Minibinder design against a phage gp6-like head-tail connector protein

The target is a phage gp6-like head-tail connector protein from Burkholderiaceae.

Target sequence: MAANVVVPPDAEAISLADACEHLRADMGPEDSLIQRAIRSARRRAEHELGRPLLPQTCEKRFEKFDRRMYLWCDVTGVESVKYVDDGGVEQLLEPMSYFVAGSSFLKLVAQAPAAREVVVRFKCGAFTADSVPESVVEWMLLQVGAIYDNRSAVDSVQTYEIPGRFVDGLLDGVRIYSI

Starting binder: MSEKYRRNALELLSKNLRALAEAERRYKSGEITREEYEKESKKLISYIIQTIKFMIEEEEASLAAQ

The predicted pose of the binder on its target:
Amino acid sequence: MAANVVVPPDAEAISLADACEHLRADMGPEDSLIQRAIRSARRRAEHELGRPLLPQTCEKRFEKFDRRMYLWCDVTGVESVKYVDDGGVEQLLEPMSYFVAGSSFLKLVAQAPAAREVVVRFKCGAFTADSVPESVVEWMLLQVGAIYDNRSAVDSVQTYEIPGRFVDGLLDGVRIYSI
Amino acid sequence: MSEKYRRNALELLSKNLRALAEAERRYKSGEITREEYEKESKKLISYIIQTIKFMIEEEEASLAAQ
Repeated sequence: MAANVVVPPDAEAISLADACEHLRADMGPEDSLIQRAIRSARRRAEHELGRPLLPQTCEKRFEKFDRRMYLWCDVTGVESVKYVDDGGVEQLLEPMSYFVAGSSFLKLVAQAPAAREVVVRFKCGAFTADSVPESVVEWMLLQVGAIYDNRSAVDSVQTYEIPGRFVDGLLDGVRIYSI
Repeated sequence: MSEKYRRNALELLSKNLRALAEAERRYKSGEITREEYEKESKKLISYIIQTIKFMIEEEEASLAAQ
């Protein structure tokens, strides 16, 4: 199963002020709409890159323990490992019995308990708000523009999209292929 | 062996070694019984040994790839 975000990033790489300047919009009237567009652009970038862009907390569910358990990428730490034992009781795996291998895997250093369900809560993120590569920030700004322009249109133009050739070049070198 | 793998494994070793030292201190002070100390120390030593084994295996795999 894929990991789910349970605590989103507390900051974005694009400030509201910078987004408003890019859109030529006054701050105030549309702030919440523009902030939502910024968050949406980040989630689109994360999807295209195949990696968590900014610090966030995720959970992943497993049917049982394995010796190595793939979490995601850019994993910075594990907050907890919970499991349901054979008696149906929720248990906490001892933190000193595992570590993160290769920024992607939970690795156990003890014999795995019998479990019906395992939930791993972990932190991840490739960059901080200040360290996101300029090309990715530019790509996200284009996405914010596209989202903003589409906010009110029942579209008299058949499609609204950013040219694929330009966008593909912006993400090259940051993307993780095939996980 | 990647730098992040090495760092994370060493961090786990450090935590387990500190916990082992603390268990010994608590036993010598009378905070825990000999049975409690032996159980805790056996567990921590097994984590330490397994972590070291993984680090050795990872280093050997890295050298073989050269």

All structures and binding effects described here come from computation, not experiment.

Candidate 1 makes the binder edits N8->D + L12->V + S46->G + F54->V. On the first helix, N8 hydrogen-bonds to the backbone of target V100, and L12 rests against target M96, F99 and V109. On the second, S46 grazes target V109, while F54 covers target K107 and V109. Predicted binding is far weaker, and no reliable complex emerges. Shrinking two hydrophobic side chains and putting glycine in a helix could each contribute.

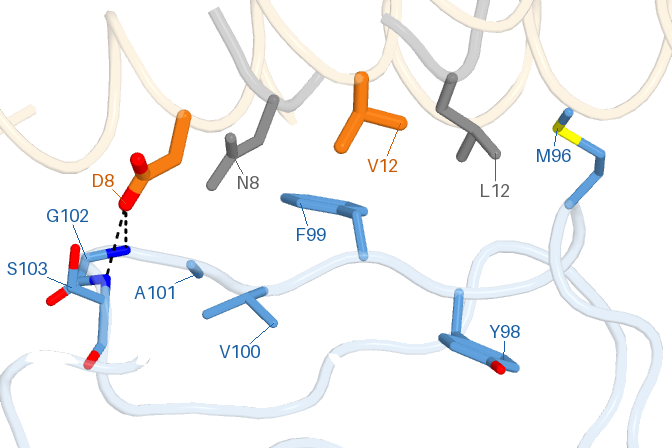
L12->V and N8->D near target M96, F99 and V100, with old side chains in gray, new ones in orange and target residues in blue. Dashes in these pictures mark polar contacts in a single prediction; the description keeps to bonds found in a majority of the models.

Candidate 2 tries L12->F alone, replacing the leucine that spans target M96, F99 and V109. It scores far below the starting design and has no dependable binding mode. The site probably needs a particular shape as well as hydrophobicity, and a rigid ring may not fit.

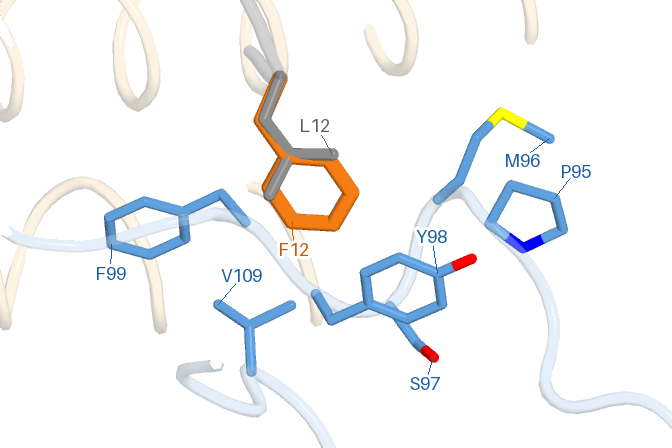
L12->F laid onto the earlier design's pose, beside target M96, F99 and V109.

Candidate 3 is K15->L, at a first-helix lysine that only brushes target M96. The edit is expected to hurt badly, leaving the binder's placement uncertain. So slight a contact does not explain the loss.

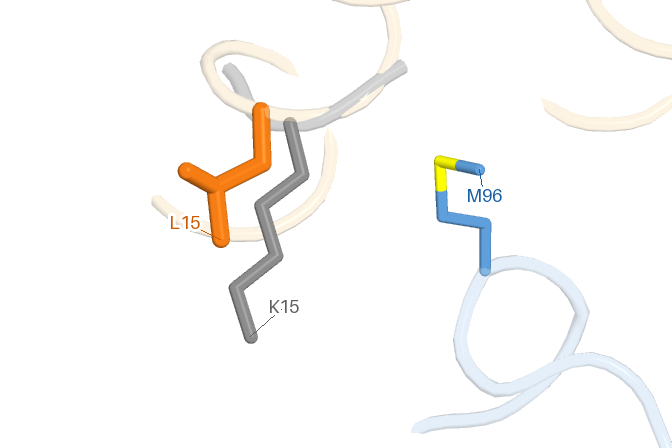
K15->L laid onto the earlier design's pose, next to target M96.

Candidate 4 combines Y5->F + Y47->D + T51->I + F54->N. Binder Y5 lies against target F99 and A101, T51 skims target V109, and F54 meets target K107 and V109. Y47 hydrogen-bonds to target E94 and contacts M96, S97, V109 and A110. The set is computed to be highly unfavorable, with no trustworthy pose. Y47->D is a plausible cause, since it removes a broad contact and puts an acid near E94, but it is not tested alone.

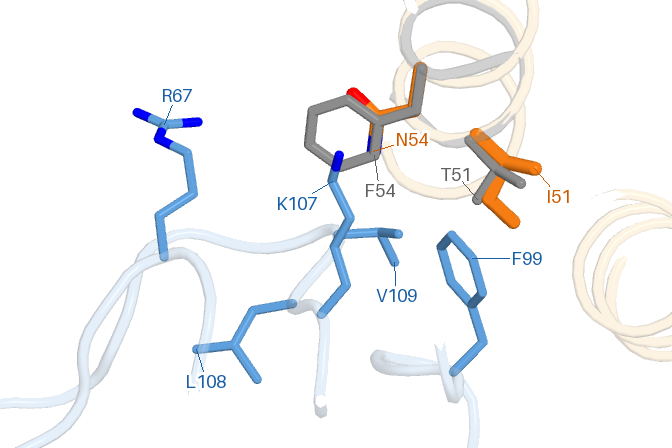
F54->N and T51->I laid onto the earlier design's pose, near target R67, K107 and V109.

In candidate 5 the edits are K4->Q + Y5->I + T51->R + F54->K. Binder K4 lightly touches target S103, Y5 sits on target F99 and A101, and T51 and F54 both reach target V109, with F54 also on K107. Predicted binding falls sharply, and the complex is unresolved. New positive charges near target K107 and R67 may be repelled, and two aromatic contacts are given up at once.

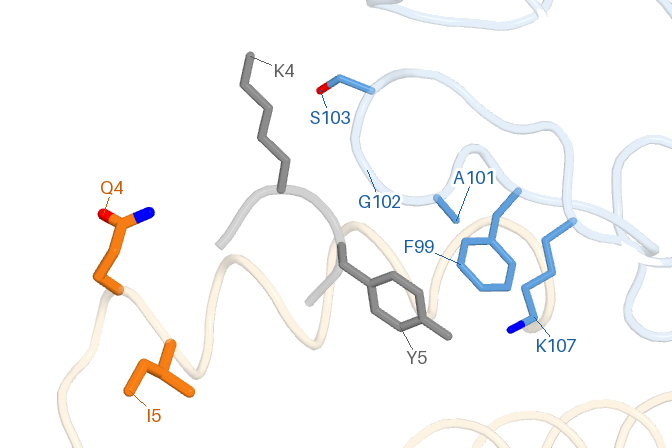
Y5->I and K4->Q laid onto the earlier design's pose, near target F99, A101 and S103.

Candidate 6 reverses a charge with K4->E, where the lysine makes only glancing contact with target S103. It scores above the starting design and becomes the incumbent. E4 grazes target G102 and S103, while binder A9 loses touch with target F99. These contacts hardly account for the gain, though an acid near a helix's N-terminus generally stabilizes it.

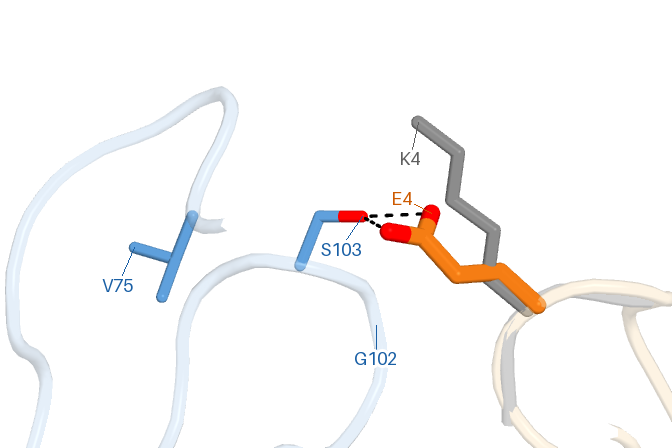
K4->E beside target G102 and S103.

Candidate 7 adds N16->L + T51->V + F54->D. In the incumbent, N16 hydrogen-bonds to the backbone of target M96, T51 barely reaches target V109, and F54 lies across target F99, K107 and V109. Predicted binding is stronger, so all three edits carry forward. L16 now nestles against M96, V51 contacts V109 more fully, and D54 forms a salt bridge with target R67 while staying against K107. Binder A9 regains F99, although L12, K43 and L44 give up contacts with target Y98, E94 and M96, respectively. The likely benefit is a better match of nonpolar to nonpolar and acid to base, with no edit separable from the others.

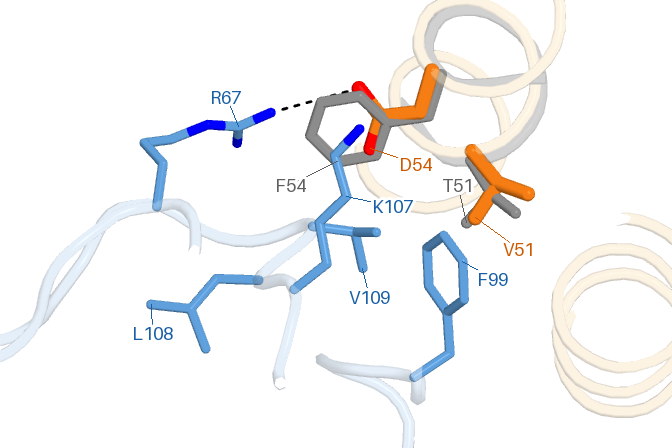
F54->D and T51->V near target R67, K107 and V109.

Candidate 8 makes K15->P + L16->E + A19->L + D54->A. The first three positions border target M96, K15 only marginally, and D54 pairs with target R67. The combination is predicted to be very harmful and yields no credible pose. A mid-helix proline, a charge against methionine and a deleted salt bridge are all possible causes.

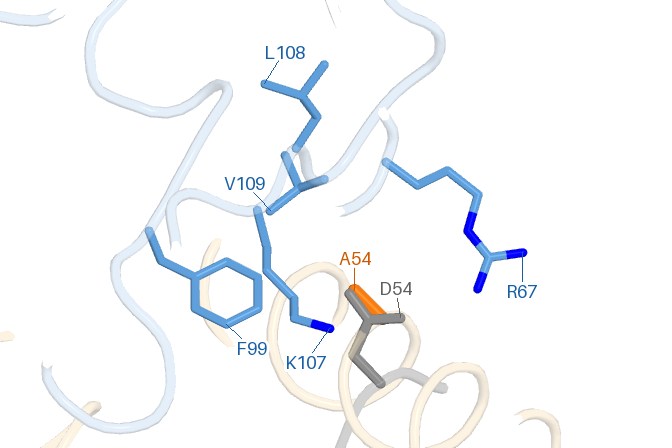
D54->A near target R67 and K107.

Candidate 9 reworks the first helix with A9->L + L12->Y + L16->S. Binder A9 touches target F99, L12 contacts target M96, F99 and V109, and L16 leans on M96. This design scores far below the incumbent. L9 keeps F99, and Y12 keeps M96 and F99 and hydrogen-bonds to the M96 backbone, but it misses V109. S16 scarcely reaches M96. Binder K43 and V51 gain contacts with target E94 and F99, while A19 leaves M96 and the D54 bridge to target R67 breaks. The added bonding apparently cannot repay the poorer cover of M96.

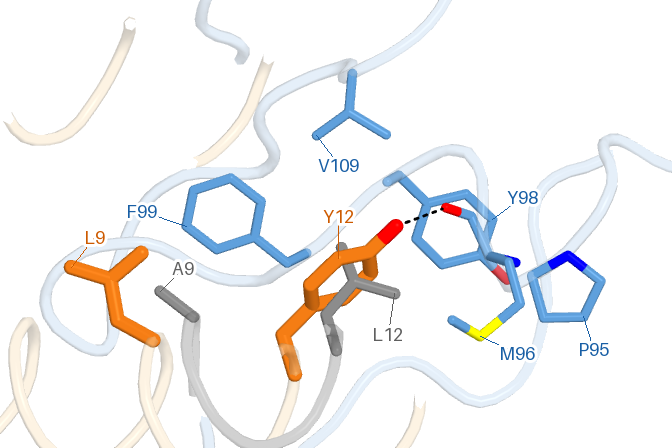
L12->Y and A9->L near target M96, F99 and V109.

Candidate 10 brings Y5->H + N8->P + L44->R + Q50->N. Here binder Y5 contacts target F99 and A101 and hydrogen-bonds to K107, N8 bonds to the target V100 backbone, L44 skims target M96, and Q50 rests on target V109. The set is computed to be favorable and becomes the incumbent. H5 retains only A101, but P8 fits against F99 and V100, R44 forms a salt bridge with target E94, and N50 adds a hydrogen bond to the V109 backbone. Binder E4 gains a backbone-to-backbone hydrogen bond with target G102. Binder E57 takes over target R67 from D54, which now pairs with K107, and Y47 lies less closely against E94. The gain may come from these polar links together with proline's nonpolar contact.

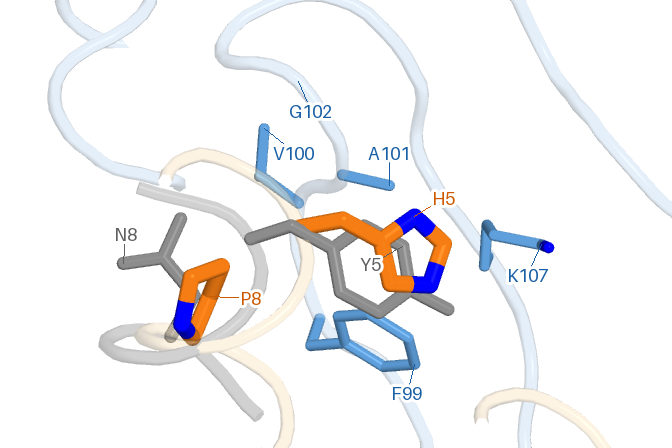
Y5->H and N8->P near target F99, V100, A101 and K107.

Candidate 11 is P8->F + R44->I + D54->E + E57->P. Binder P8 sits on target F99 and V100, while R44, D54 and E57 pair with target E94, K107 and R67, respectively. Predicted binding is much weaker, with no well-defined complex. Losing the partners of E94 and R67 probably matters, and proline may also distort the second helix.

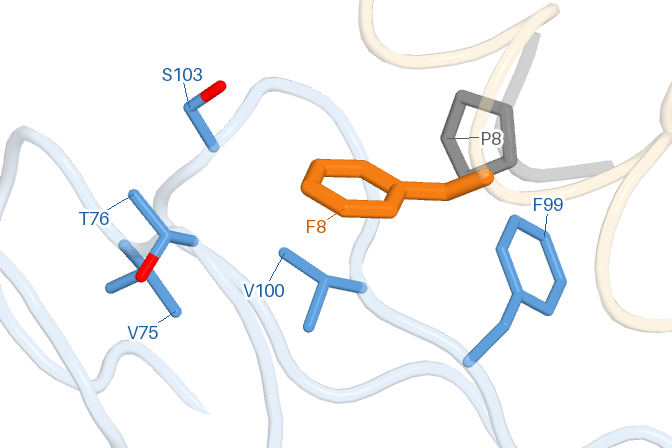
P8->F near target F99 and V100.

Candidate 12 changes only P8->E, replacing the ring that meets target F99 and V100. The edit is expected to hurt. E8 keeps V100 and hydrogen-bonds to the target G102 backbone, and binder E58 gains a salt bridge with target K107. However, position 8 no longer touches F99, and binder E4 loses its hold on G102. Proline likely helps both by covering F99 and by positioning the start of the helix.

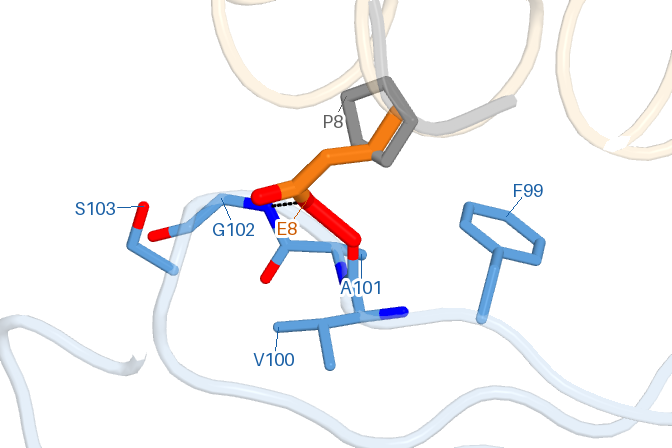
P8->E near target F99, V100 and G102.

Candidate 13 restores three starting residues with E4->K + R44->L + D54->F. Binder E4 bonds through its backbone to target G102, R44 pairs with target E94, and D54 touches target F99 and pairs with K107. It scores below the incumbent. K4 keeps the backbone bond, L44 merely grazes target M96, and F54 spreads over target F99, A101 and K107. Binder P8 loses F99, and E57 loses target R67. The aromatic contact seems insufficient to replace the salt bridges, though the reversal at position 4 may also contribute.

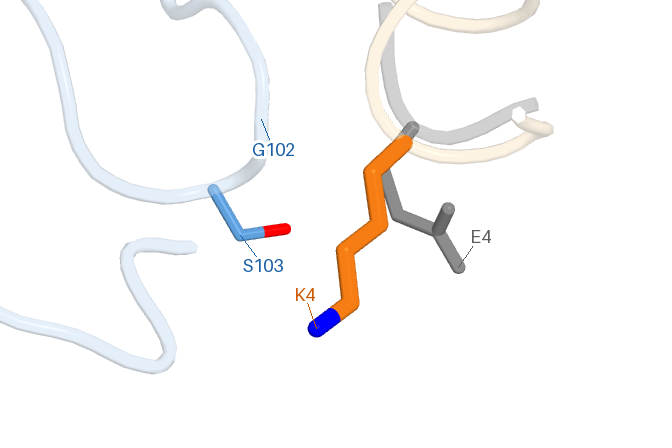
E4->K beside target G102 and S103.

Candidate 14 tests L16->P, at the leucine lying against target M96. The change is predicted to be severely harmful, and the binder finds no convincing position. Proline here probably disrupts the middle of the helix, whereas position 8 is nearer its start and may tolerate the constraint.

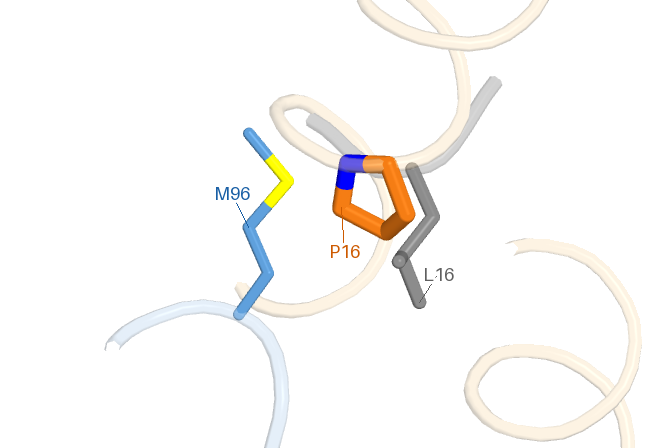
L16->P laid onto the earlier design's pose, next to target M96.

Candidate 15 joins L12->M + L16->K + N50->H. Both leucines contact target M96, L12 also reaches F99 and V109, and N50 hydrogen-bonds to the target V109 backbone. The result is computed to be strongly unfavorable, without a reliable pose. A charge beside M96, a more flexible residue at 12 or a disturbed backbone bond could each be responsible.

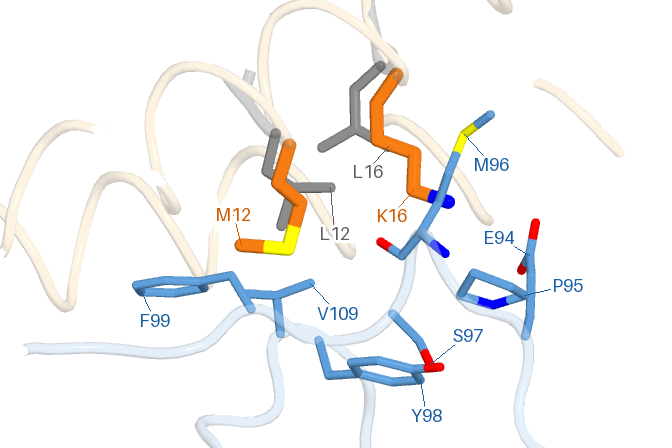
L12->M and L16->K laid onto the earlier design's pose, near target M96, F99 and V109.

Candidate 16 revisits K15->L, with the lysine still at the fringe of target M96. Predicted binding is essentially unchanged, and the incumbent stays. L15 touches M96 just as lightly. The contrast with candidate 3 suggests that this edit's effect depends on the rest of the design, perhaps because the interface is now better anchored.

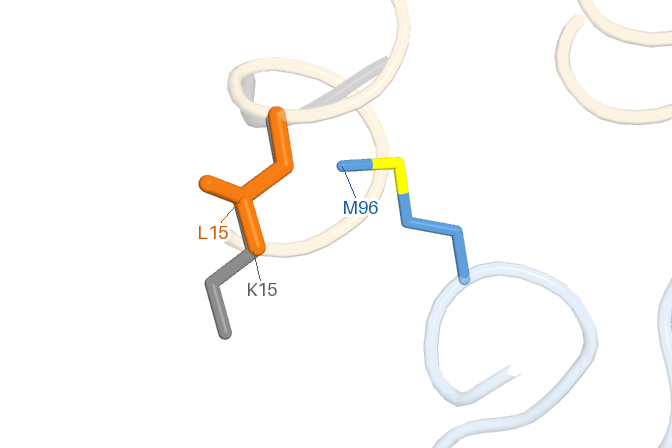
K15->L next to target M96.

The best design is candidate 10, which carries K4->E + Y5->H + N8->P + N16->L + L44->R + Q50->N + T51->V + F54->D. Its predicted binding is far stronger than the starting design's, and its interface is modelled with confidence.

Final binder: MSEEHRRPALELLSKLLRALAEAERRYKSGEITREEYEKESKKRISYIINVIKDMIEEEEASLAAQ

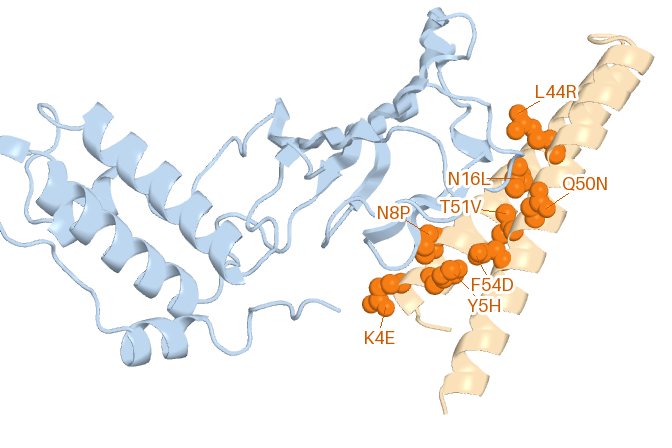
The final complex, with the target in pale blue, the binder in pale orange and side chains that differ from the start as orange spheres.

The predictions favor a close nonpolar fit over target M96, F99 and V109. Binder L12 spans all three, and every candidate that replaces it scores far lower, although only phenylalanine is tried alone. Around it, the favored design places L16 and A19 on M96, P8 and A9 on F99, and V51 on V109. Binder Y47 covers M96, S97, V109 and A110 while hydrogen-bonding to E94.

At the edges, the predictions favor complementary charges: binder K43 and R44 for target E94, and binder D54 and E57 for target K107 and R67. Binder N50 and E4 add hydrogen bonds to the target backbone at V109 and G102. Single edits support glutamate over lysine at 4 and proline over glutamate at 8, while most other preferences rest on grouped edits. The predictions argue against aromatic rings at 12, proline or charge at 16, and removing the salt bridges, and they show no benefit from leucine at 15.